The starting design is a 71-residue minibinder that lays two helices against a largely helical surface of YmcA, a protein from Brochothrix.

Target sequence: MFSEEDILNKTAELTAAIQRTEEVAFYREVEKQIENNQKIATRIASIKALQKEVVNLEHYKKVNAAKAINDEIDAIQASINELPIVQQFRQSQVDVNELLQLMMRNMTLAVNNEMEEPTNR

Starting design: MSSSSSLFFFFSDDRKQIQRNAIKFGRLVARIFFFVLLDDDDDDDDDEYEEKFERVSPVPSRLILSIFFPR

A model of the two together, with the target as the first chain:
């Protein structure tokens, strides 16, 4: 028999354990490094400004000008994606998603094996 | 502080996958723990059941989301 506070405490323990995994620790470290990278921040700000200009040019049906700015956006995006730290960040997201899916599968299997709180009783 | 990252705009598609999986996992946790807490499957008792479930059900997802998206 569990109280509501027992559920909250167990969830907090689970959350803390997930935070200590190598997958989550790596994801958080790489995100921190990207967030502190001024060149990435500057390039993202440039993309946002150019996207706003594309919306304006499309509103006025200036198709050729909008295309030129979209090509510039693509080039800046490519320059960000080529950075090794960005490639590490994308891989860390893949690893974290695989961890989450593995945990969901393991919890489903554990429930089906009728842990301490068996169903139908 | 650094939790308000401008990167969210650029990496939004990448982060949505983590968000979806974190929410799915949190909902699974909530359903499992909530079924263990309540062994009442009669619909007529639903007022206490629904109030208790509504108080508890969003907390596991929020806690798990905070691992990846701190506030």
């Amino acid at each position: 028999m569990f109280s509501e506070e027992d559920i909250l405490n167990k969830t907090a323990e689970l959350t803390a354990a997930i935070q200590r995994t190598e997958e989550v620790a790596f994801y958080r470290e790489v995100e921190k490094q990207i967030e502190n990278n001024q060149k990435i921040a500057t390039r993202i700000a440039s993309i946002k400004a150019l996207q706003k200009e594309v919306v304006n040019l499309e509103h006025y049906k200036k198709v050729n000008a909008a295309k030129a700015i979209n090509d510039e956006i693509d080039a800046i995006q490519a320059s960000i994606n080529e950075l090794p730290i960005v490639q590490q960040f994308r891989q860390s997201q893949v690893d974290v998603n695989e961890l989450l899916q593995l945990m969901m599968r393991n919890m489903t299997l554990a429930v089906n094996n009728e842990m301490e709180e068996p169903t139908n009783r | 502080m650094s939790s308000s990252s401008s990167l969210f705009f650029f990496f939004s598609d990448d982060r949505k996958q983590i968000q979806r999986n974190a929410i799915k996992f949190g909902r699974l946790v909530a359903r499992i723990f909530f079924f263990v807490l309540l062994d009442d499957d009669d619909d007529d008792d639903d007022d206490e059941y629904e109030e208790k479930f509504e108080r508890v059900s969003p907390v596991p997802s929020r806690l798990i989301l905070s691992i990846f998206f701190p506030r």

The binder's long first helix runs past the target's Gln93, Asn97, Met104 and Met107, and its second helix follows the target from Glu4 to Gln19. All structures and outcomes here are computed, not measured: each mutation's effect is inferred from how a structure predictor rates the interface.

Each step mutates the best design so far, and its mutations carry forward only if the result ranks higher.

## Step 1: Two phenylalanines

Problem: What do F25M and F33Y do in the first helix?

Solution: The ranking barely moves. Binder Met25 keeps the target's Leu14, Leu100, Met103 and Met104 but loses Ile18 and Met107, while binder Tyr33 keeps Ile7 and loses Lys10. Flexible, greasy methionine seems an adequate substitute for the ring.

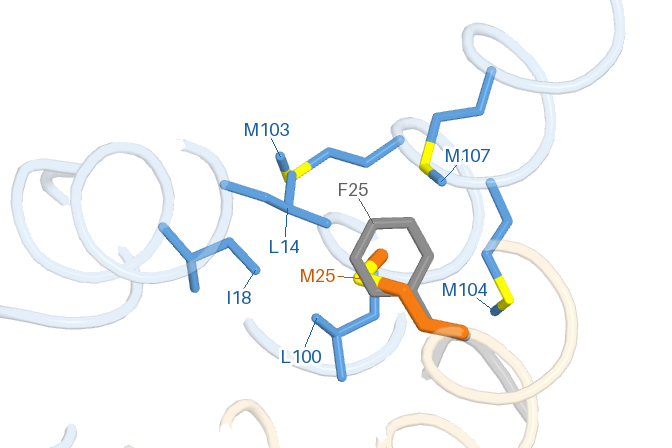
F25M near target Leu14, Leu100 and Met104, with the old side chain gray, the new one orange and target residues blue. Here and below, any dashes link polar atoms that lie close in one sampled model; the description keeps to bonds found in a majority of the models.

## Step 2: Alanine and lysine

Problem: How do L7A and I67K fare, one in each helix?

Solution: The design ranks far lower, with no reliable pose. Binder Leu7 had touched target Ile34 and Glu35, and binder Ile67 lay against Thr15, Ile18 and Gln19. Putting a charge beside target Ile18 may be costly, though neither mutation is tested alone.

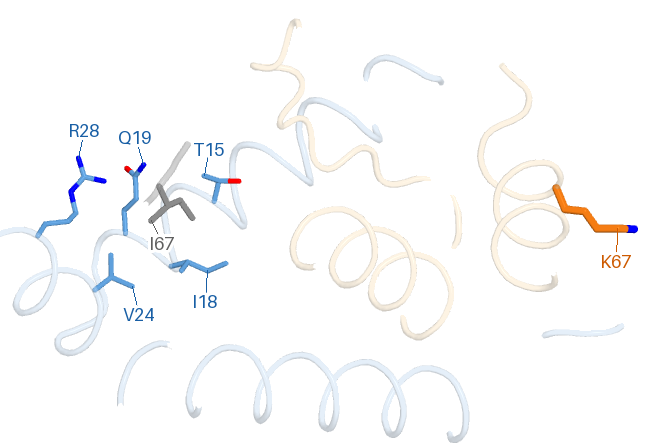
I67K, laid onto the earlier pose, near target Thr15, Ile18 and Gln19.

## Step 3: Larger side chains

Problem: What happens with A22M and V36Y in the first helix?

Solution: The calculation strongly disfavors them and cannot place the binder confidently. Binder Ala22 only grazed target Leu100, and binder Val36 had no consistent partner. Lost contacts explain little, so crowding is a possibility.

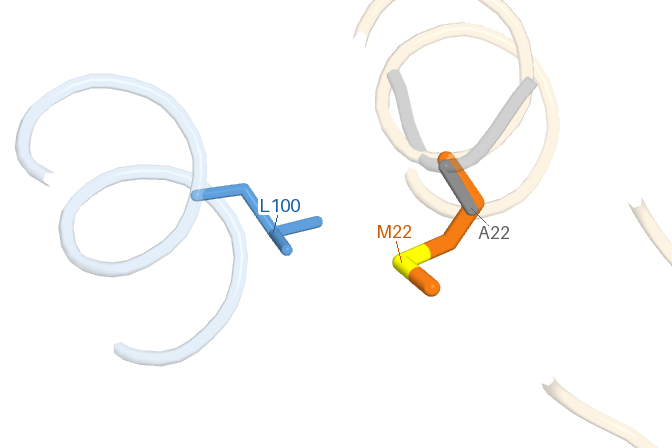
A22M beside target Leu100.

## Step 4: Serine and lysine

Problem: How do S6E and K24V affect the first helix?

Solution: The design is predicted to bind worse. Binder Glu6 presses on target Ile44, which serine only brushed, and binder Val24 retains Met104. A carboxylate on a hydrophobic side chain may be a poor match, and valine suits helices less than lysine does.

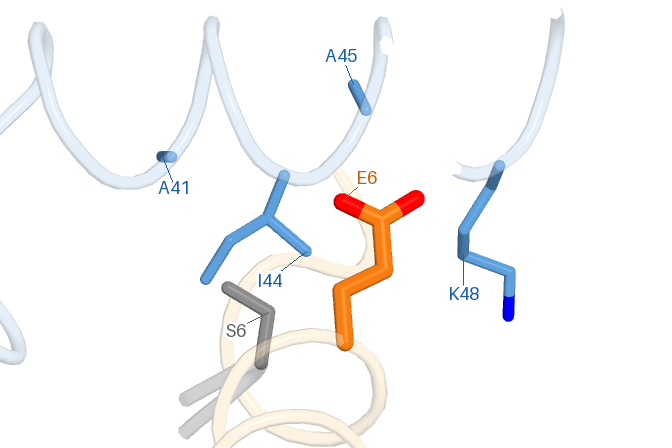
S6E near target Ile44 and Lys48.

## Step 5: Two leucines

Problem: What comes of I18L and F34L in the first helix?

Solution: The pair ranks higher and becomes the best design so far. Binder Leu18 keeps target Tyr27 and trades polar Gln93 for hydrophobic Val96. Binder Leu34 settles onto target Ile7, which phenylalanine hardly reached, and binder Leu38 gains Phe2. Better hydrophobic fit is a plausible cause, but the credit cannot be divided.

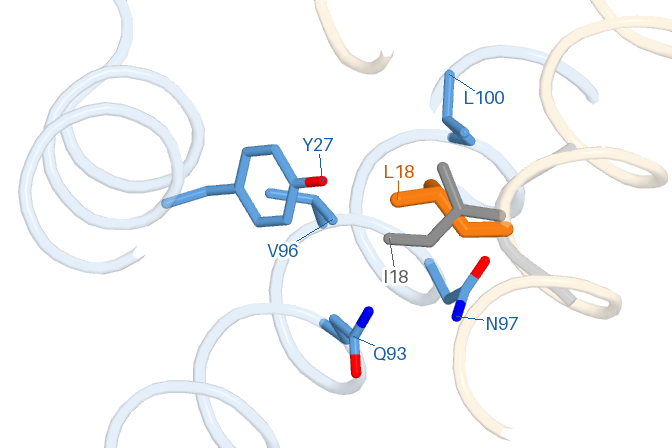
I18L among target Tyr27, Gln93 and Val96.

## Step 6: Three polar substitutions

Problem: How do S3Q and S4E in the opening loop fare with L63S in the second helix?

Solution: The ranking drops sharply, and the pose becomes uncertain. Binder Ser3 had no stable contact, Ser4 hydrogen-bonded to target Glu35, and Leu63 covered target Leu8 and Thr11. Repulsion from target Glu35 or the short reach of binder Ser63 could be responsible.

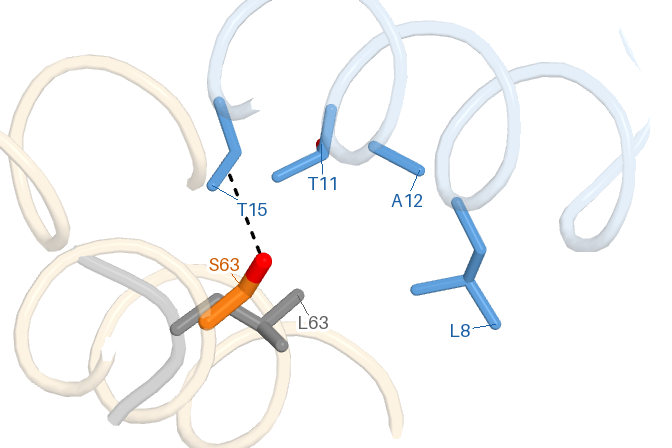
L63S near target Leu8 and Thr11.

## Step 7: Moving charges

Problem: What do F9D, F33K and R55Y do across the two helices?

Solution: Predicted binding is much worse. Binder Asp9 swaps packing on target Lys48 and Gln51 for a salt bridge to Lys48, and binder Tyr55 hydrogen-bonds to Glu4. Binder Lys33 loses the target's Ile7, Lys10 and Thr11, perhaps repelled by Lys10. The new polar bonds apparently cannot offset the lost packing.

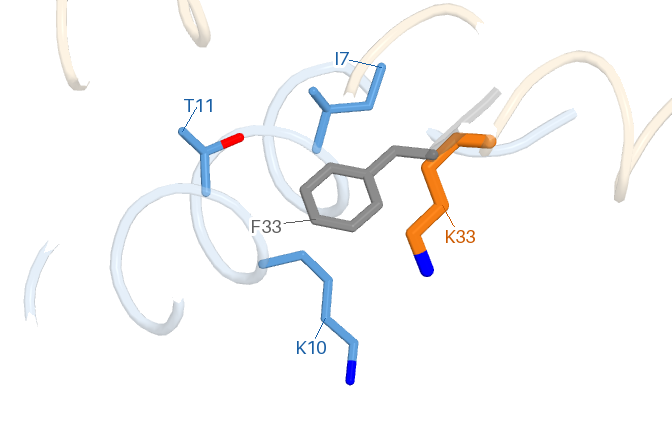
F33K near target Ile7, Lys10 and Thr11.

## Step 8: Asparagine, arginine and valine

Problem: What follows from D14N and K24R in the first helix, with P60V in the second?

Solution: The calculation favors this trio, making it the best design so far. Binder Asn14 exchanges a salt bridge with target Arg90 for a hydrogen bond to Gln93. Binder Arg24 only skims Met104, as lysine did, and binder Val60 brushes Ile7 and Thr11, where proline packed on Thr11. The amide pairing may help, as may removing proline from a helix; neither is isolated.

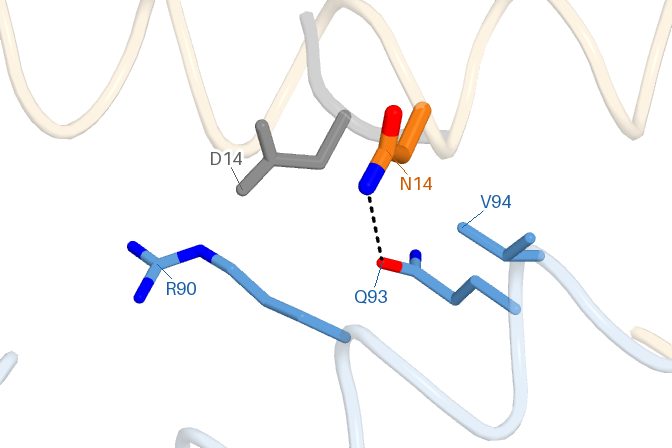
D14N near target Arg90 and Gln93.

## Step 9: An amide and a phenol

Problem: How does the first helix take F25N and L38Y?

Solution: The design ranks far lower and has no trustworthy pose. Binder Phe25 had filled the hydrophobic patch around target Leu14, Leu100 and Met104, and binder Leu38 touched Phe2. Small, polar asparagine probably suits that patch badly, though the tyrosine may contribute.

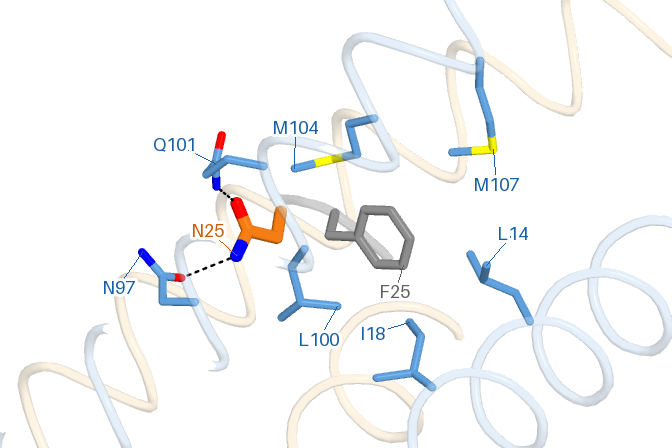
F25N among target Leu14, Leu100 and Met104.

## Step 10: Aliphatic swaps

Problem: What changes with F33L and L37A in the first helix and S57L in the second?

Solution: Predicted binding is about the same. Binder Leu33 keeps target Ile7 and Lys10 but loses Thr11, and binder Ala37 holds Ile7 while trading Asp6 for Phe2. Binder position 57 stays out of contact. Smaller side chains appear sufficient around target Ile7.

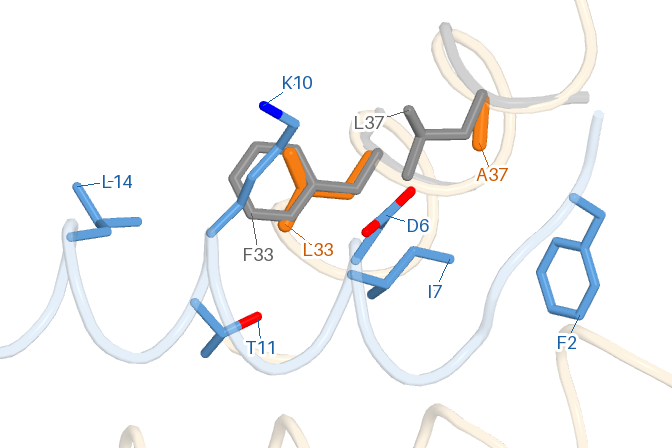
F33L and L37A near target Phe2, Ile7 and Lys10.

## Step 11: Replacing leucines

Problem: What about L37A with L63Q, one per helix?

Solution: The ranking holds level. Binder Ala37 touches target Phe2 instead of Asp6 and Ile7, and binder Gln63 rests on Thr11 as leucine did. Polarity is tolerated here, perhaps because glutamine has the length that serine lacked in step 6.

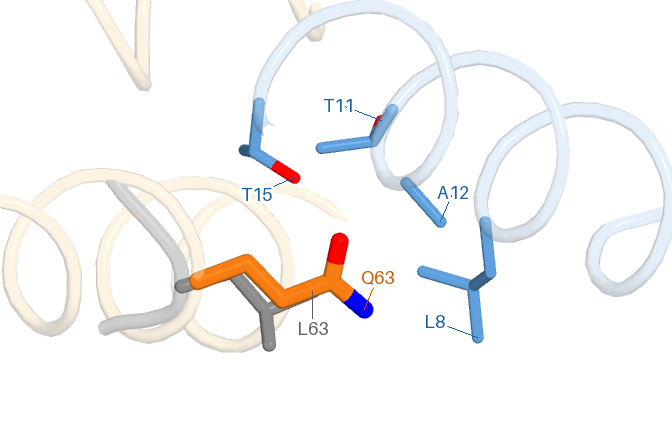
L63Q near target Leu8 and Thr11.

## Step 12: Two acids and an isomer

Problem: How do F8E, I32L and L38D fare along the first helix?

Solution: The calculation shows no real preference. Binder position 8 remains off the target. Binder Leu32 keeps target Met107 and Val111 and adds Ala110, while binder Asp38 loosens the contact with Phe2, suggesting that this contact is dispensable.

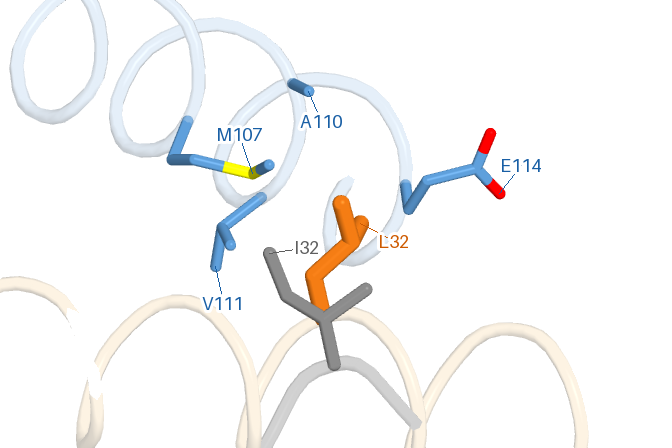
I32L near target Met107, Ala110 and Val111.

## Step 13: Methionines and glutamate

Problem: What do F8M, F33E and L37M bring to the first helix?

Solution: The design ranks about the same. Binder Met8 makes no lasting contact, and binder Met37 adds target Phe2 to Asp6 and Ile7. Binder Glu33 loses Lys10 but keeps Ile7 and hydrogen-bonds to Thr11, including its backbone, which may make up for the missing ring.

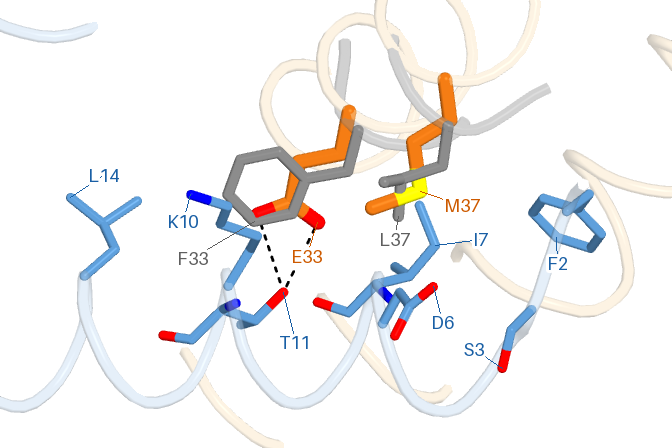
F33E and L37M near target Phe2, Ile7 and Thr11.

## Step 14: Acid, amide and imidazole

Problem: What happens with S4D and L7Q near the binder's N-terminus, plus R55H in the second helix?

Solution: Little changes in predicted binding. Binder positions 4 and 7 have no steady partner before or after. Binder His55 replaces the salt bridge to target Glu4 with a hydrogen bond, which seems to serve as well.

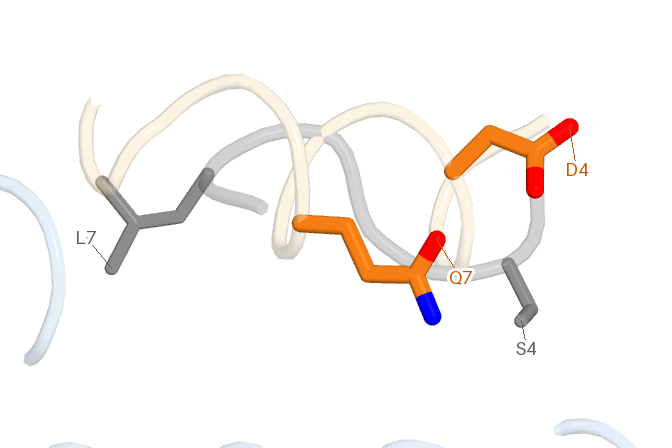
L7Q and S4D, with the old binder laid onto the new pose and no target residue close enough to draw.

## Step 15: Reshaping side chains

Problem: How do F10L and L34Y in the first helix combine with K52V in the second?

Solution: The design ranks lower. Binder Leu10 packs on target Ile44 and Ile80, whereas phenylalanine grazed Arg90. Binder Tyr34 keeps Ile7, and binder Val52 gains Glu4. These contacts do not explain the decline.

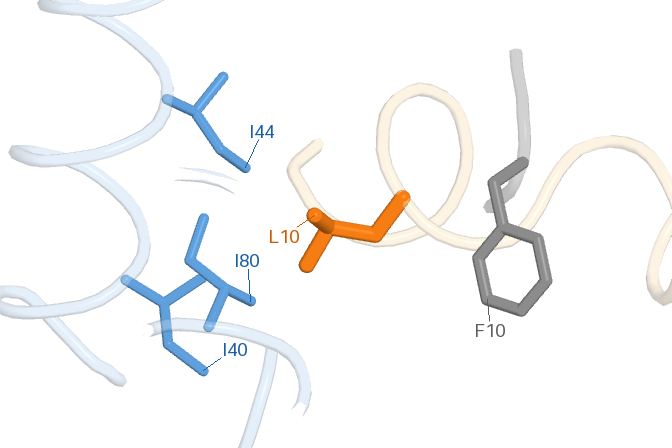
F10L near target Ile44 and Ile80, with the old binder laid onto the new pose.

## Step 16: Smaller side chains

Problem: What is the effect of L7A, F25L and V29G in the first helix?

Solution: The ranking is essentially unchanged. Binder Ala7, previously out of contact as leucine, brushes target Ile34 and Ile44. Binder Leu25 retains only Met104 and Met107, and binder Gly29 loses Leu14 and barely reaches Met107. Neighbors may compensate, as binder Asn21 picks up target Leu100 and binder Phe33 picks up Leu14.

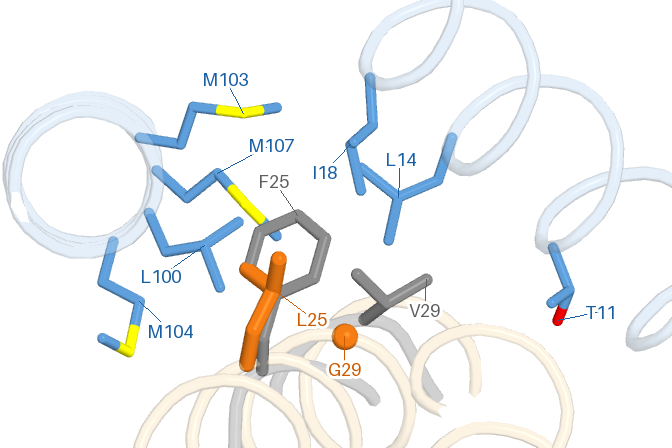
F25L and V29G near target Leu14, Met104 and Met107.

## Step 17: Tryptophan, glutamine and valine

Problem: Where do A22W, L34Q and L38V leave the first helix?

Solution: They are strongly disfavored, and no dependable pose emerges. Binder Ala22 sat just off target Leu100, with binder Leu34 on Ile7 and Leu38 on Phe2. As in step 3, enlarging position 22 may cause a clash, although a polar residue at 34 could also hurt.

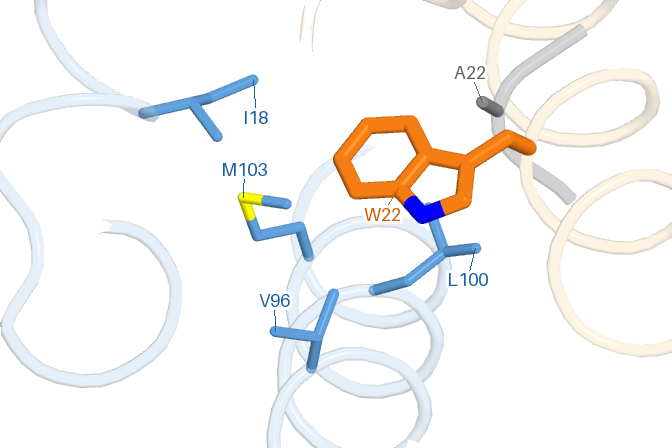
A22W near target Ile18, Leu100 and Met103.

## Step 18: More polar groups

Problem: How do L7E, F8N and F35Y affect the first helix?

Solution: The result is roughly a tie. None of the original residues holds the target steadily, and afterward only binder Glu7 brushes target Gln51. These positions seem peripheral enough to accept polar groups.

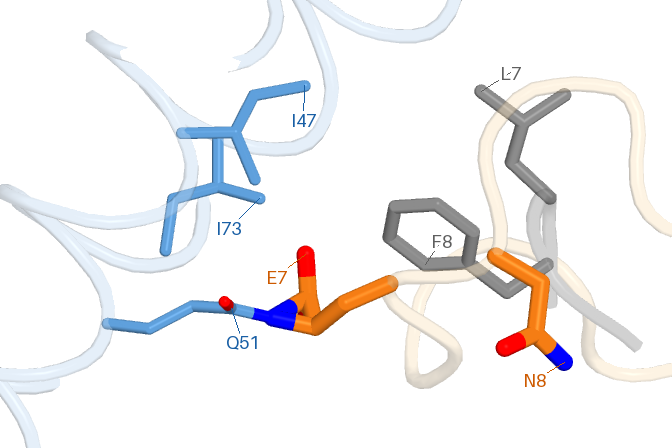
L7E and F8N near target Ile47, Gln51 and Ile73, with the old binder laid onto the new pose.

## Step 19: Tyrosine, isoleucine and glutamate

Problem: What do L18Y and L28I in the first helix do with R71E in the tail?

Solution: Predicted binding is far worse, with the binder's placement left in doubt. Binder Leu18 had nestled among target Tyr27, Val96 and Asn97, binder Leu28 touched Met104, and Arg71 had no regular partner. Tyrosine may be too bulky for its slot, but the other mutations cannot be excluded.

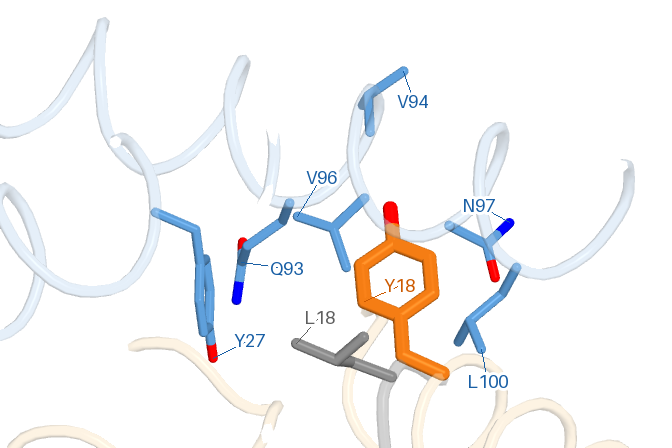
L18Y among target Tyr27, Val96 and Asn97.

## What this target wants

The best design overall comes from step 8 and carries D14N, I18L, K24R, F34L and P60V. It ranks far above the start, with a confidently predicted interface.

Final design: MSSSSSLFFFFSDNRKQLQRNAIRFGRLVARIFLFVLLDDDDDDDDDEYEEKFERVSPVVSRLILSIFFPR

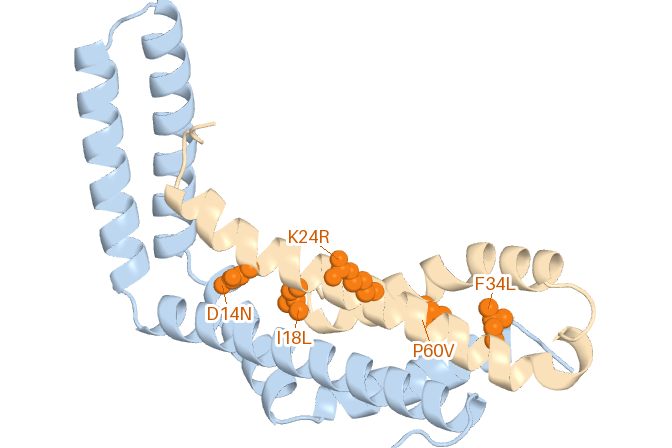
The final complex, with the target pale blue, the binder pale orange and side chains that differ from the start as orange spheres.

The predictions favor hydrophobic packing along the binder's first helix. Binder position 25 accepts phenylalanine, methionine or leucine on the patch around target Met104. The best design also places leucine at 18 against target Tyr27 and Val96, an aliphatic residue at 32 against Met107 and Val111, and leucine at 34 against Ile7. In the second helix, binder Ile67 and Phe68 cover target Ile18, Tyr27, Val96 and Leu100.

At the polar edges, the favored design pairs binder Asn14 and Asn21 with target Gln93 and Asn97, and offers target Glu4 a hydrogen-bond donor at binder position 55. Binder positions 7, 8 and 37 are forgiving, and 33 accepts several kinds of side chain.

The calculations argue against bulk at binder position 22, tyrosine at 18, asparagine at 25, lysine at 33 or 67, and serine at 63. Each appears only alongside other mutations, so these cautions remain inferences.